# Designing a nanobody against a ribonuclease regulator domain

The target is a regulator of ribonuclease activity B domain-containing protein from Xanthomonadaceae. Its binding site spans a helix, a sheet and an acidic loop.

Target sequence: MNSLEDIRALFADLREQTDWNVDGPLTWGYYFTDTSRERLKPLADHLAANGYRFVELYATEDNKRYFLHMERIERLRPETLFNRNQQMEALAAEFGVETFDGIDVEGPPG

Starting nanobody: QVQLVESGGGLVQPGRSLRLSCAASGYLISFHPIAWYRQAPGKQRELVASIYASGYIDYADSVKGRFTISRDNGKNTVYLQMNSLKPEDTAVYYCNVKRDKYWGQGTQVTVSS

The predicted pose of the binder on its target:
């Protein structure tokens, strides 16, 4: 899990290296991984029902692991992203999903 | 704007090594799945290796044990170390972020005696 300090550094890096309004809405992505596609599907359905957009559920090249990519357009601050990551870890555990892999971020919606 | 610039390709003999680099700008690679793909003439583009935020790495079977993907977040750069090169590795190599969304221009790797 990324520390609050790491997340603050992420926001500083985004301000330095992009022309985005980092304090405004960005497209935040959330990744989960498990060896079982079937454990990931209920988590995907739950997130989709709760305002997240399904992007993809895909196998690794060797077909031994699956990744779930969900996203949501929202405004986050370092503290709220830190809390969101903790919520995602807890949600993975609730659904028996092995790992909340992490996040990504893309600029404001077009 | 997002730019991905591959470098390090060239012509080498079988059994030799090359190291490819992908330098990113306008985009942070530290939190994204990042991949190398390759495309040989007349063939479909294929995954070579991916690295995920957690450090999970996925290799194509054909390169396992010979190729190593890595990243340097401080330089916003991803690497592909290619050892024991074979003629079958001849292709244009592309780096990719955001699964099919952002691509570099490619760097040619040619393995020939």
């Amino acid at each position: 899990m990324n520390s609050l300090e790491d997340i603050r550094a992420l926001f500083a890096d985004l301000r330095e290296q992009t022309d985005w309004n980092v304090d405004g809405p960005l497209t935040w992505g959330y990744y989960f991984t498990d060896t079982s596609r079937e454990r990931l599907k209920p988590l995907a359905d739950h997130l989709a029902a709760n305002g997240y957009r399904f992007v993809e559920l895909y196998a690794t090249e060797d077909n031994k692991r699956y990744f779930l990519h969900m996203e949501r357009i929202e405004r986050l601050r370092p503290e709220t992203l830190f809390n969101r990551n903790q919520q995602m870890e807890a949600l993975a555990a609730e659904f028996g999903v092995e790992t909340f892999d992490g996040i990504d971020v893309e600029g404001p919606p077009g | 704007q997002v730019q991905l610039v591959e470098s390090g390709g060239g012509l080498v003999q079988p059994g030799r090594s090359l190291r490819l680099s992908c330098a990113a700008s306008g985009y942070l690679i530290s939190f994204h799945p990042i991949a190398w793909y390759r495309q040989a003439p007349g063939k479909q583009r294929e995954l070579v290796a991916s690295i995920y935020a957690s450090g999970y790495i996925d290799y194509a079977d054909s390169v396992k044990g010979r190729f190593t993907i890595s990243r340097d977040n401080g330089k916003n750069t991803v690497y592909l170390q290619m050892n024991s090169l074979k003629p079958e590795d001849t292709a244009v190599y592309y780096c990719n972020v955001k699964r099919d969304k952002y691509w570099g221009q490619g760097t040619q790797v040619t393995v020939s005696s």

Both chains are numbered sequentially, without an antibody numbering scheme. All structures and outcomes here are computed, and no binding has been measured.

The target's helix presents L10 between the acidic D6 and D13. Its sheet carries the aromatic Y31, Y58 and F67 and a stretch from D101 to E106, while the loop includes T60, E61, D62 and R65. The nanobody's CDR1 faces the helix and neighboring sheet, and CDR2 and CDR3 cover the remainder. Each mutant is built on and compared with the working design, the best so far.

## 1. S30K

The CDR1 substitution S30K leaves predicted binding about the same. Serine has no steady contact, whereas lysine forms a salt bridge with the target's D13. The cost of displacing water from both charges may offset the attraction. The starting nanobody remains the working design.

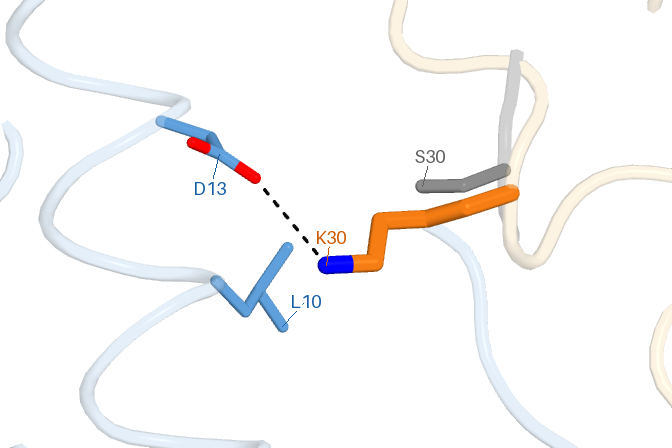
S30K near the target's L10 and D13, with the old side chain gray, the new one orange and target residues blue. The close-ups each come from a single predicted structure, whose polar contacts are dashed; the discussion ignores those that don't recur across predictions.

## 2. S30K and H32F

With S30K and H32F together, the nanobody is predicted to bind more tightly. K30 now pairs with the target's D6. F32 keeps histidine's contacts with the target's D104 and V105 and also reaches L10, a suitable partner for a nonpolar ring. Since S30K alone makes no difference, H32F probably supplies the gain, alone or in concert with the lysine. Both are kept.

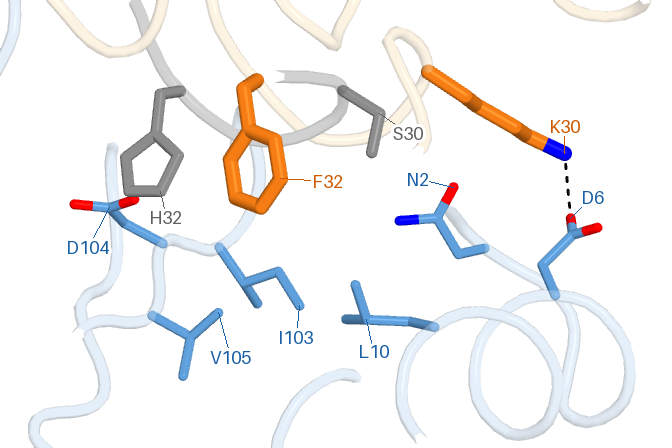
H32F and S30K with the target's D6, L10 and I103 to V105.

## 3. Y56S and Y102F

Combining Y56S in CDR2 with Y102F in CDR3 is expected to hurt greatly, and no reliable pose emerges. In the working design, Y56 rests against the target's T60, R65 and F67 and hydrogen-bonds to D62, while Y102 hydrogen-bonds to the target's E106. Serine lacks the ring and phenylalanine the hydroxyl, so either loss could matter. Neither substitution is kept.

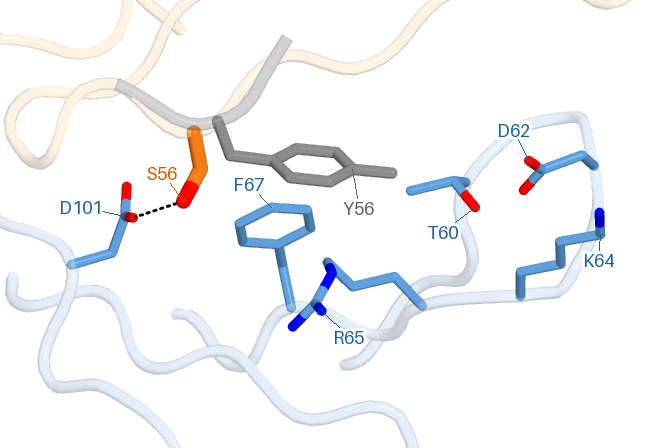
Y56S beside the target's T60, D62, R65 and F67.

## 4. A53V and Y56F

The CDR2 mutant carrying A53V and Y56F comes out behind in the prediction. Valine makes fuller contact with the target's D101 than alanine does. F56, however, retains only the target's R65, giving up T60, F67 and the hydrogen bond to D62. The binder's D58 also loses its bond to that residue's backbone. The tyrosine hydroxyl may help seat the ring, though valine could share the blame. Both are discarded.

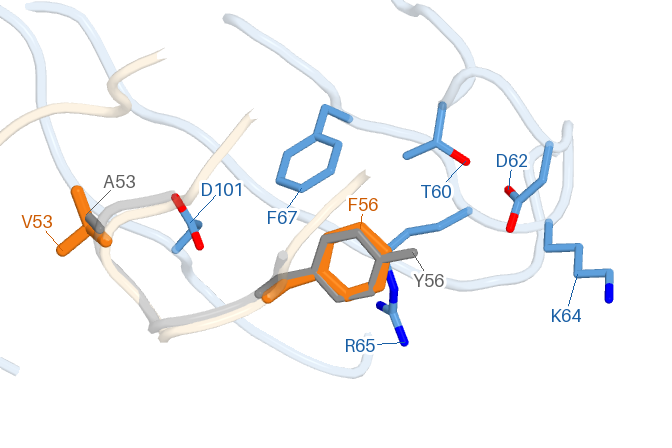
Y56F and A53V with the target's T60, D62, R65, F67 and D101.

## 5. F31L

F31L, in CDR1, is expected to give a stronger binder. Phenylalanine touches the target's N2, D6, I7, L10 and I103, whereas leucine lies against D104. Nearby, the binder's Y27 gains the target's Q17 and T18, and K30 gains L10, although F32 loses D104 and V105. These exchanges do not clearly explain the result, but the smaller side chain may let CDR1 settle more comfortably along the helix. L31 joins the working design.

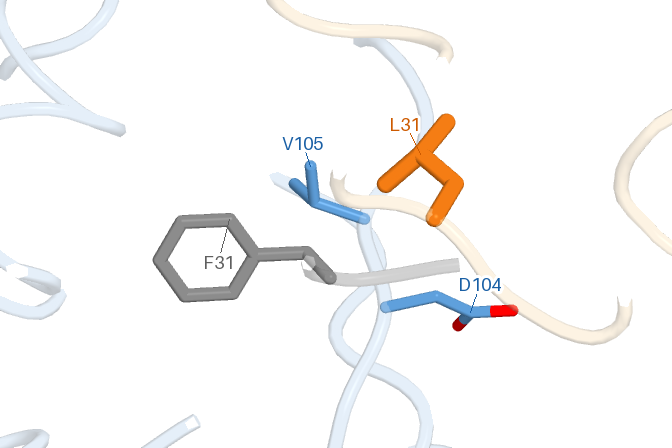
F31L near the target's D104 and V105, with the old binder laid onto the new pose.

## 6. Y52H and R99F

The mutant with Y52H and R99F is predicted to bind far more weakly and has no dependable pose. Y52 in CDR2 normally contacts the target's Y58 and F67, hydrogen-bonding to the former. R99 in CDR3 also lies against that tyrosine and forms a salt bridge with the target's E56. Histidine has a shorter reach and phenylalanine no charge, but their effects cannot be separated. The working design stands.

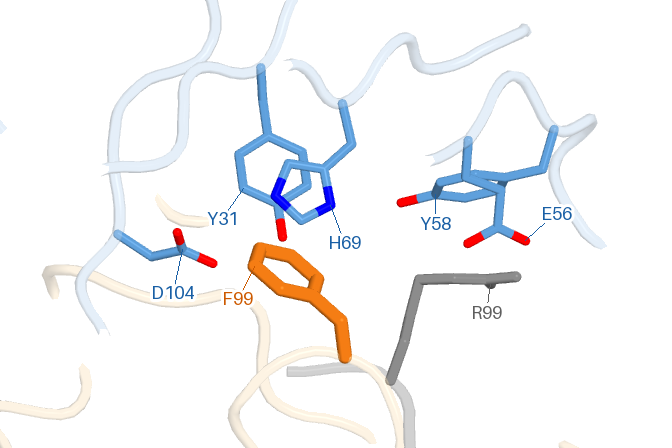
R99F among the target's Y31, E56, Y58, H69 and D104, laid onto the earlier design's pose.

## 7. Y27T and L31I

Making Y27T and L31I in CDR1 is expected to hurt. Threonine hydrogen-bonds to the target's Q17 but gives up tyrosine's packing against L14, Q17, T18 and W20. Isoleucine touches the target's D104 just as leucine does. The lost packing may be responsible, or the branching of both new side chains close to the backbone may suit the loop poorly. Neither is retained.

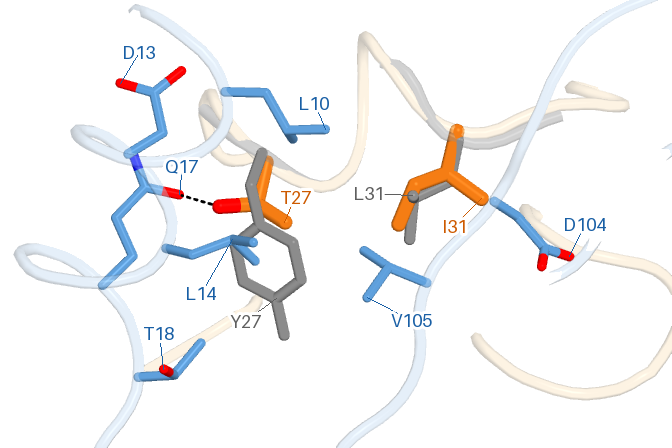
Y27T and L31I with the target's L14, Q17, T18 and D104.

## 8. Y56Q

Y56Q comes out far behind in the prediction, with no trustworthy placement on the target. Glutamine can form hydrogen bonds, but it lacks the broad ring that tyrosine sets against the target's T60, R65 and F67. Polarity alone seems insufficient here, and Y56 stays.

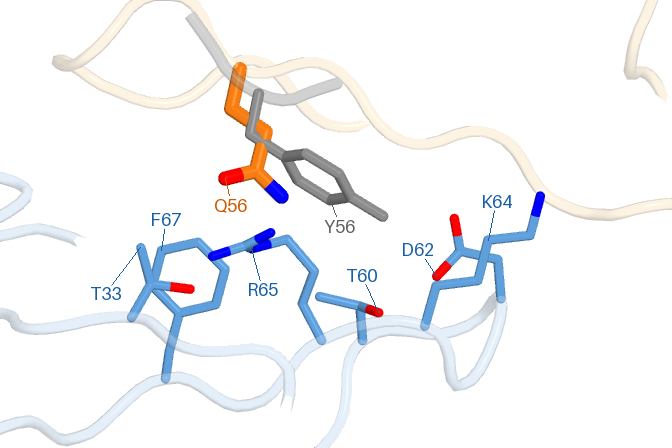
Y56Q near the target's T60, D62, R65 and F67, laid onto the earlier design's pose.

## 9. L31A

L31A is expected to make a weaker binder. Leucine's contact with the target's D104 gives way to a faint brush with N2 and I103, and the binder's Y27 stops packing against the target's Q17. Although trimming phenylalanine to leucine helps, a methyl group is probably too little to fill this space. L31 stays.

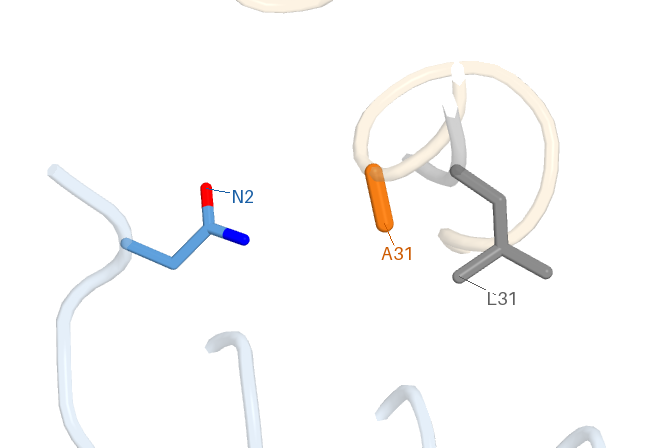
L31A near the target's N2, with the old binder laid onto the new pose.

## 10. Y56N

The Y56N mutant is predicted to bind much more weakly and again lacks a convincing pose. Like glutamine, asparagine offers an amide in place of the ring that meets the target's T60, R65 and F67. Of the replacements tried here, only phenylalanine preserves a pose, which suggests that the ring matters most and the hydroxyl may add to it. Y56 is retained.

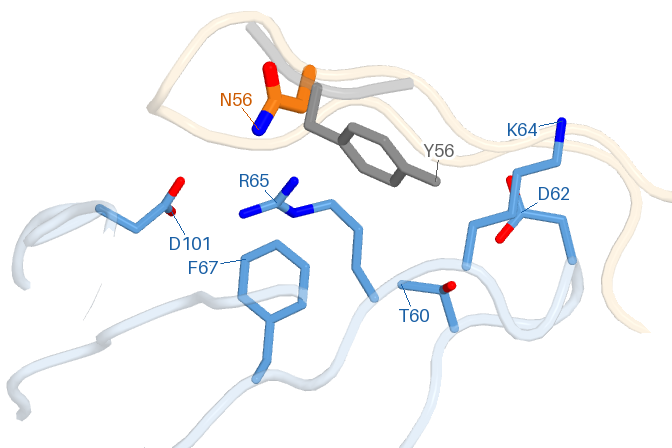
Y56N beside the target's T60, D62, R65 and F67, laid onto the earlier design's pose.

## 11. A53V and D58G

Pairing A53V with D58G in CDR2 is expected to hurt severely. The binder's D58 sits near the like-charged D62 of the target, yet it also contacts T60 and E61 and hydrogen-bonds to the E61 backbone. Glycine forfeits these interactions and only grazes D62. Valine still touches the target's D101 but loses alanine's backbone hydrogen bond to it.

Farther away, the binder's Y27 loses the target's L14, Q17 and T18, while L31 gains L10 and Y52 gains T60. Any relief of charge repulsion appears to be outweighed, and both substitutions are dropped.

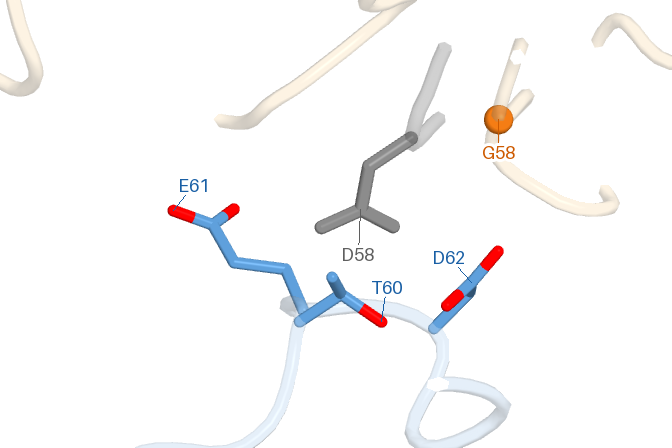
D58G beside the target's T60, E61 and D62.

## 12. Y27P and Y102R

The mutant with Y27P and Y102R comes out ahead in the prediction. The pose shifts, and P27 meets the target's A9 and L10 in place of tyrosine's partners L14, Q17, T18 and W20. Framework residue S25 now hydrogen-bonds to the target's D13 and touches Q17, while K30 moves from L10 to D6. The binder's L31 and K98 lose their contacts with the target's D104.

R102 gives up tyrosine's hydrogen bond to the target's E106 and finds no steady partner. Proline may stiffen CDR1 in a useful shape, and arginine may favor the acidic surface from a distance, but neither is tested alone. Both enter the working design.

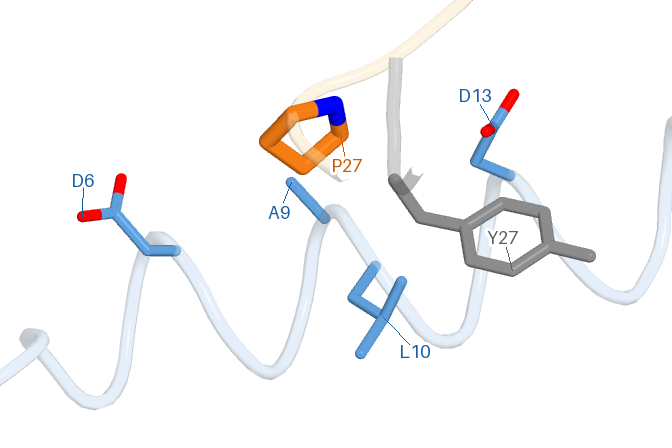
Y27P along the target's D6, A9, L10 and D13, with the old binder laid onto the new pose.

## 13. F32W

F32W is expected to produce a far weaker binder. Tryptophan keeps the target's D104 and V105 but loses the hydrophobic L10 and I103. The binder's S25, P27 and L31 also lose contacts with the target's D13, L10 and D6, respectively. The larger ring probably pries CDR1 away from the helix, and F32 stays.

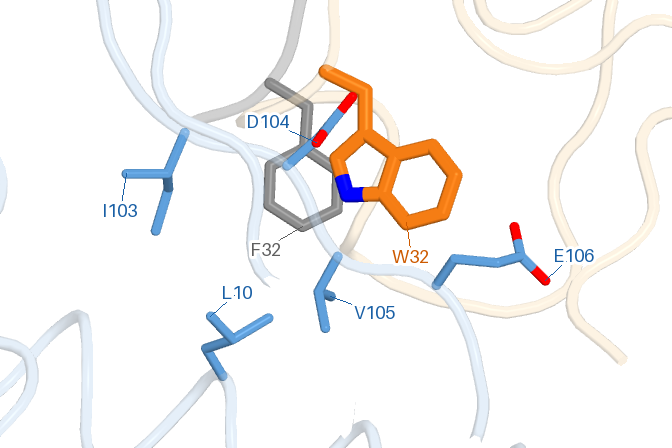
F32W with the target's L10 and I103 to E106.

## 14. Y52V and D58K

With Y52V and D58K, the nanobody is predicted to bind far more weakly, and its pose is uncertain. Valine cannot reproduce the hydrogen bond from Y52 to the target's Y58 and is short for reaching F67 and D101. Lysine complements the target's E61 and D62 in charge, but cannot accept the backbone hydrogen bond as aspartate can. Either change could be responsible, and neither is kept.

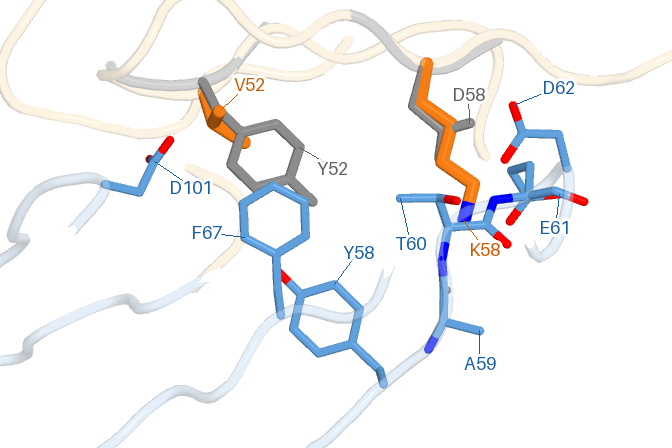
D58K and Y52V near the target's Y58, E61, D62 and F67, laid onto the earlier design's pose.

## 15. L28F and L31T

The CDR1 pair L28F and L31T comes out behind in the prediction. L28 only skims the target's L10 and D13, and F28 gains a backbone hydrogen bond to D13. T31, however, trades leucine's contacts with the target's N2, D6 and L10 for I103. The binder's S25, P27 and F32 lose the target's D13, L10 and I103, respectively. A looser fit along the helix seems to outweigh the new bond, and both are discarded.

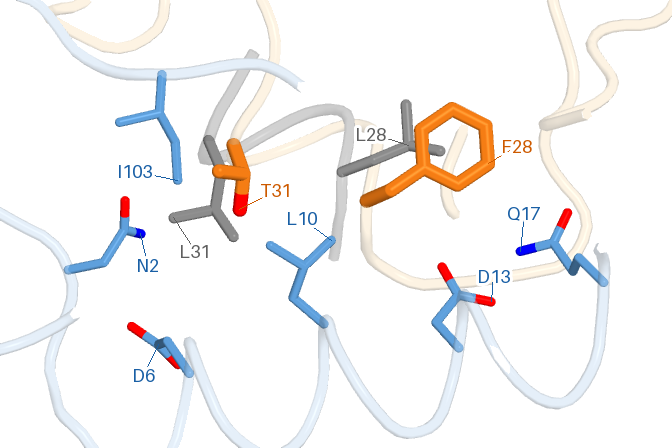
L31T and L28F with the target's N2, D6, L10, D13 and I103.

## 16. L31F and F32H

Restoring the starting residues through L31F and F32H is expected to weaken binding. F31 adds the target's I7 and I103 to leucine's contacts. H32 hydrogen-bonds to the target's V105 backbone but loses L10 and I103, while R99 gains a hydrogen bond to the target's H69. Consistent with mutants 2 and 5, the larger nonpolar side chain seems better placed at position 32 than at 31. The working design is unchanged.

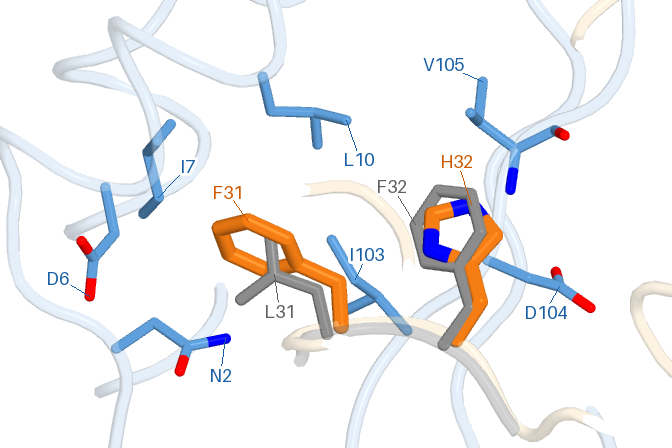
L31F and F32H with the target's D6, I7, L10 and I103 to V105.

## What the target wants from a binder

The best design is mutant 12, which carries Y27P, S30K, F31L, H32F and Y102R. It is predicted to bind far more tightly than the starting nanobody, and its interface is modelled with confidence.

Final nanobody: QVQLVESGGGLVQPGRSLRLSCAASGPLIKLFPIAWYRQAPGKQRELVASIYASGYIDYADSVKGRFTISRDNGKNTVYLQMNSLKPEDTAVYYCNVKRDKRWGQGTQVTVSS

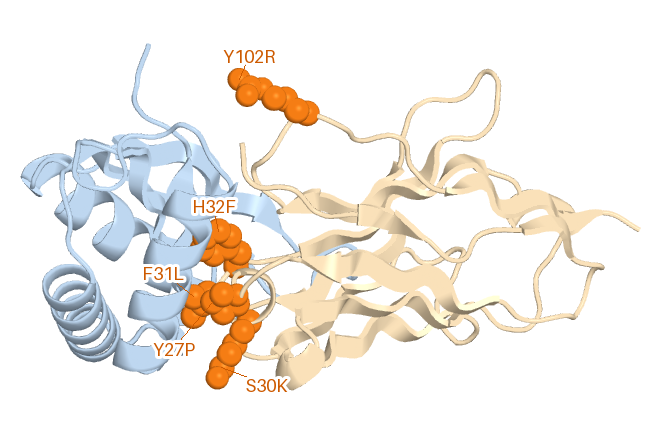
The final complex, with the target pale blue, the binder pale orange and side chains that differ from the start as orange spheres.

In CDR1, the predictions favor closely fitted nonpolar side chains around the target's L10: leucine at 31 and phenylalanine at 32, which links the helix to I103, D104 and V105. Tryptophan at 32 and alanine or phenylalanine at 31 fare worse. P27 also meets the helix, though its benefit cannot be separated from that of R102. S25 and K30 supply polar partners for the target's D13 and D6.

In CDR2, the clearest preference is for tyrosine at 56, against the target's T60, R65 and F67, where small or amide side chains are best avoided. Evidence from paired substitutions also favors keeping Y52 beside the target's aromatic residues, A53 at its D101 and D58 at its E61 backbone, despite the nearby negative charges. In CDR3, R99 provides a positive charge for the target's E71 and D104.

Although the site is acidic, simply adding a positive charge or removing a negative one does not reliably help. The predictions favor side chains that fit the surface and preserve their neighbors' contacts.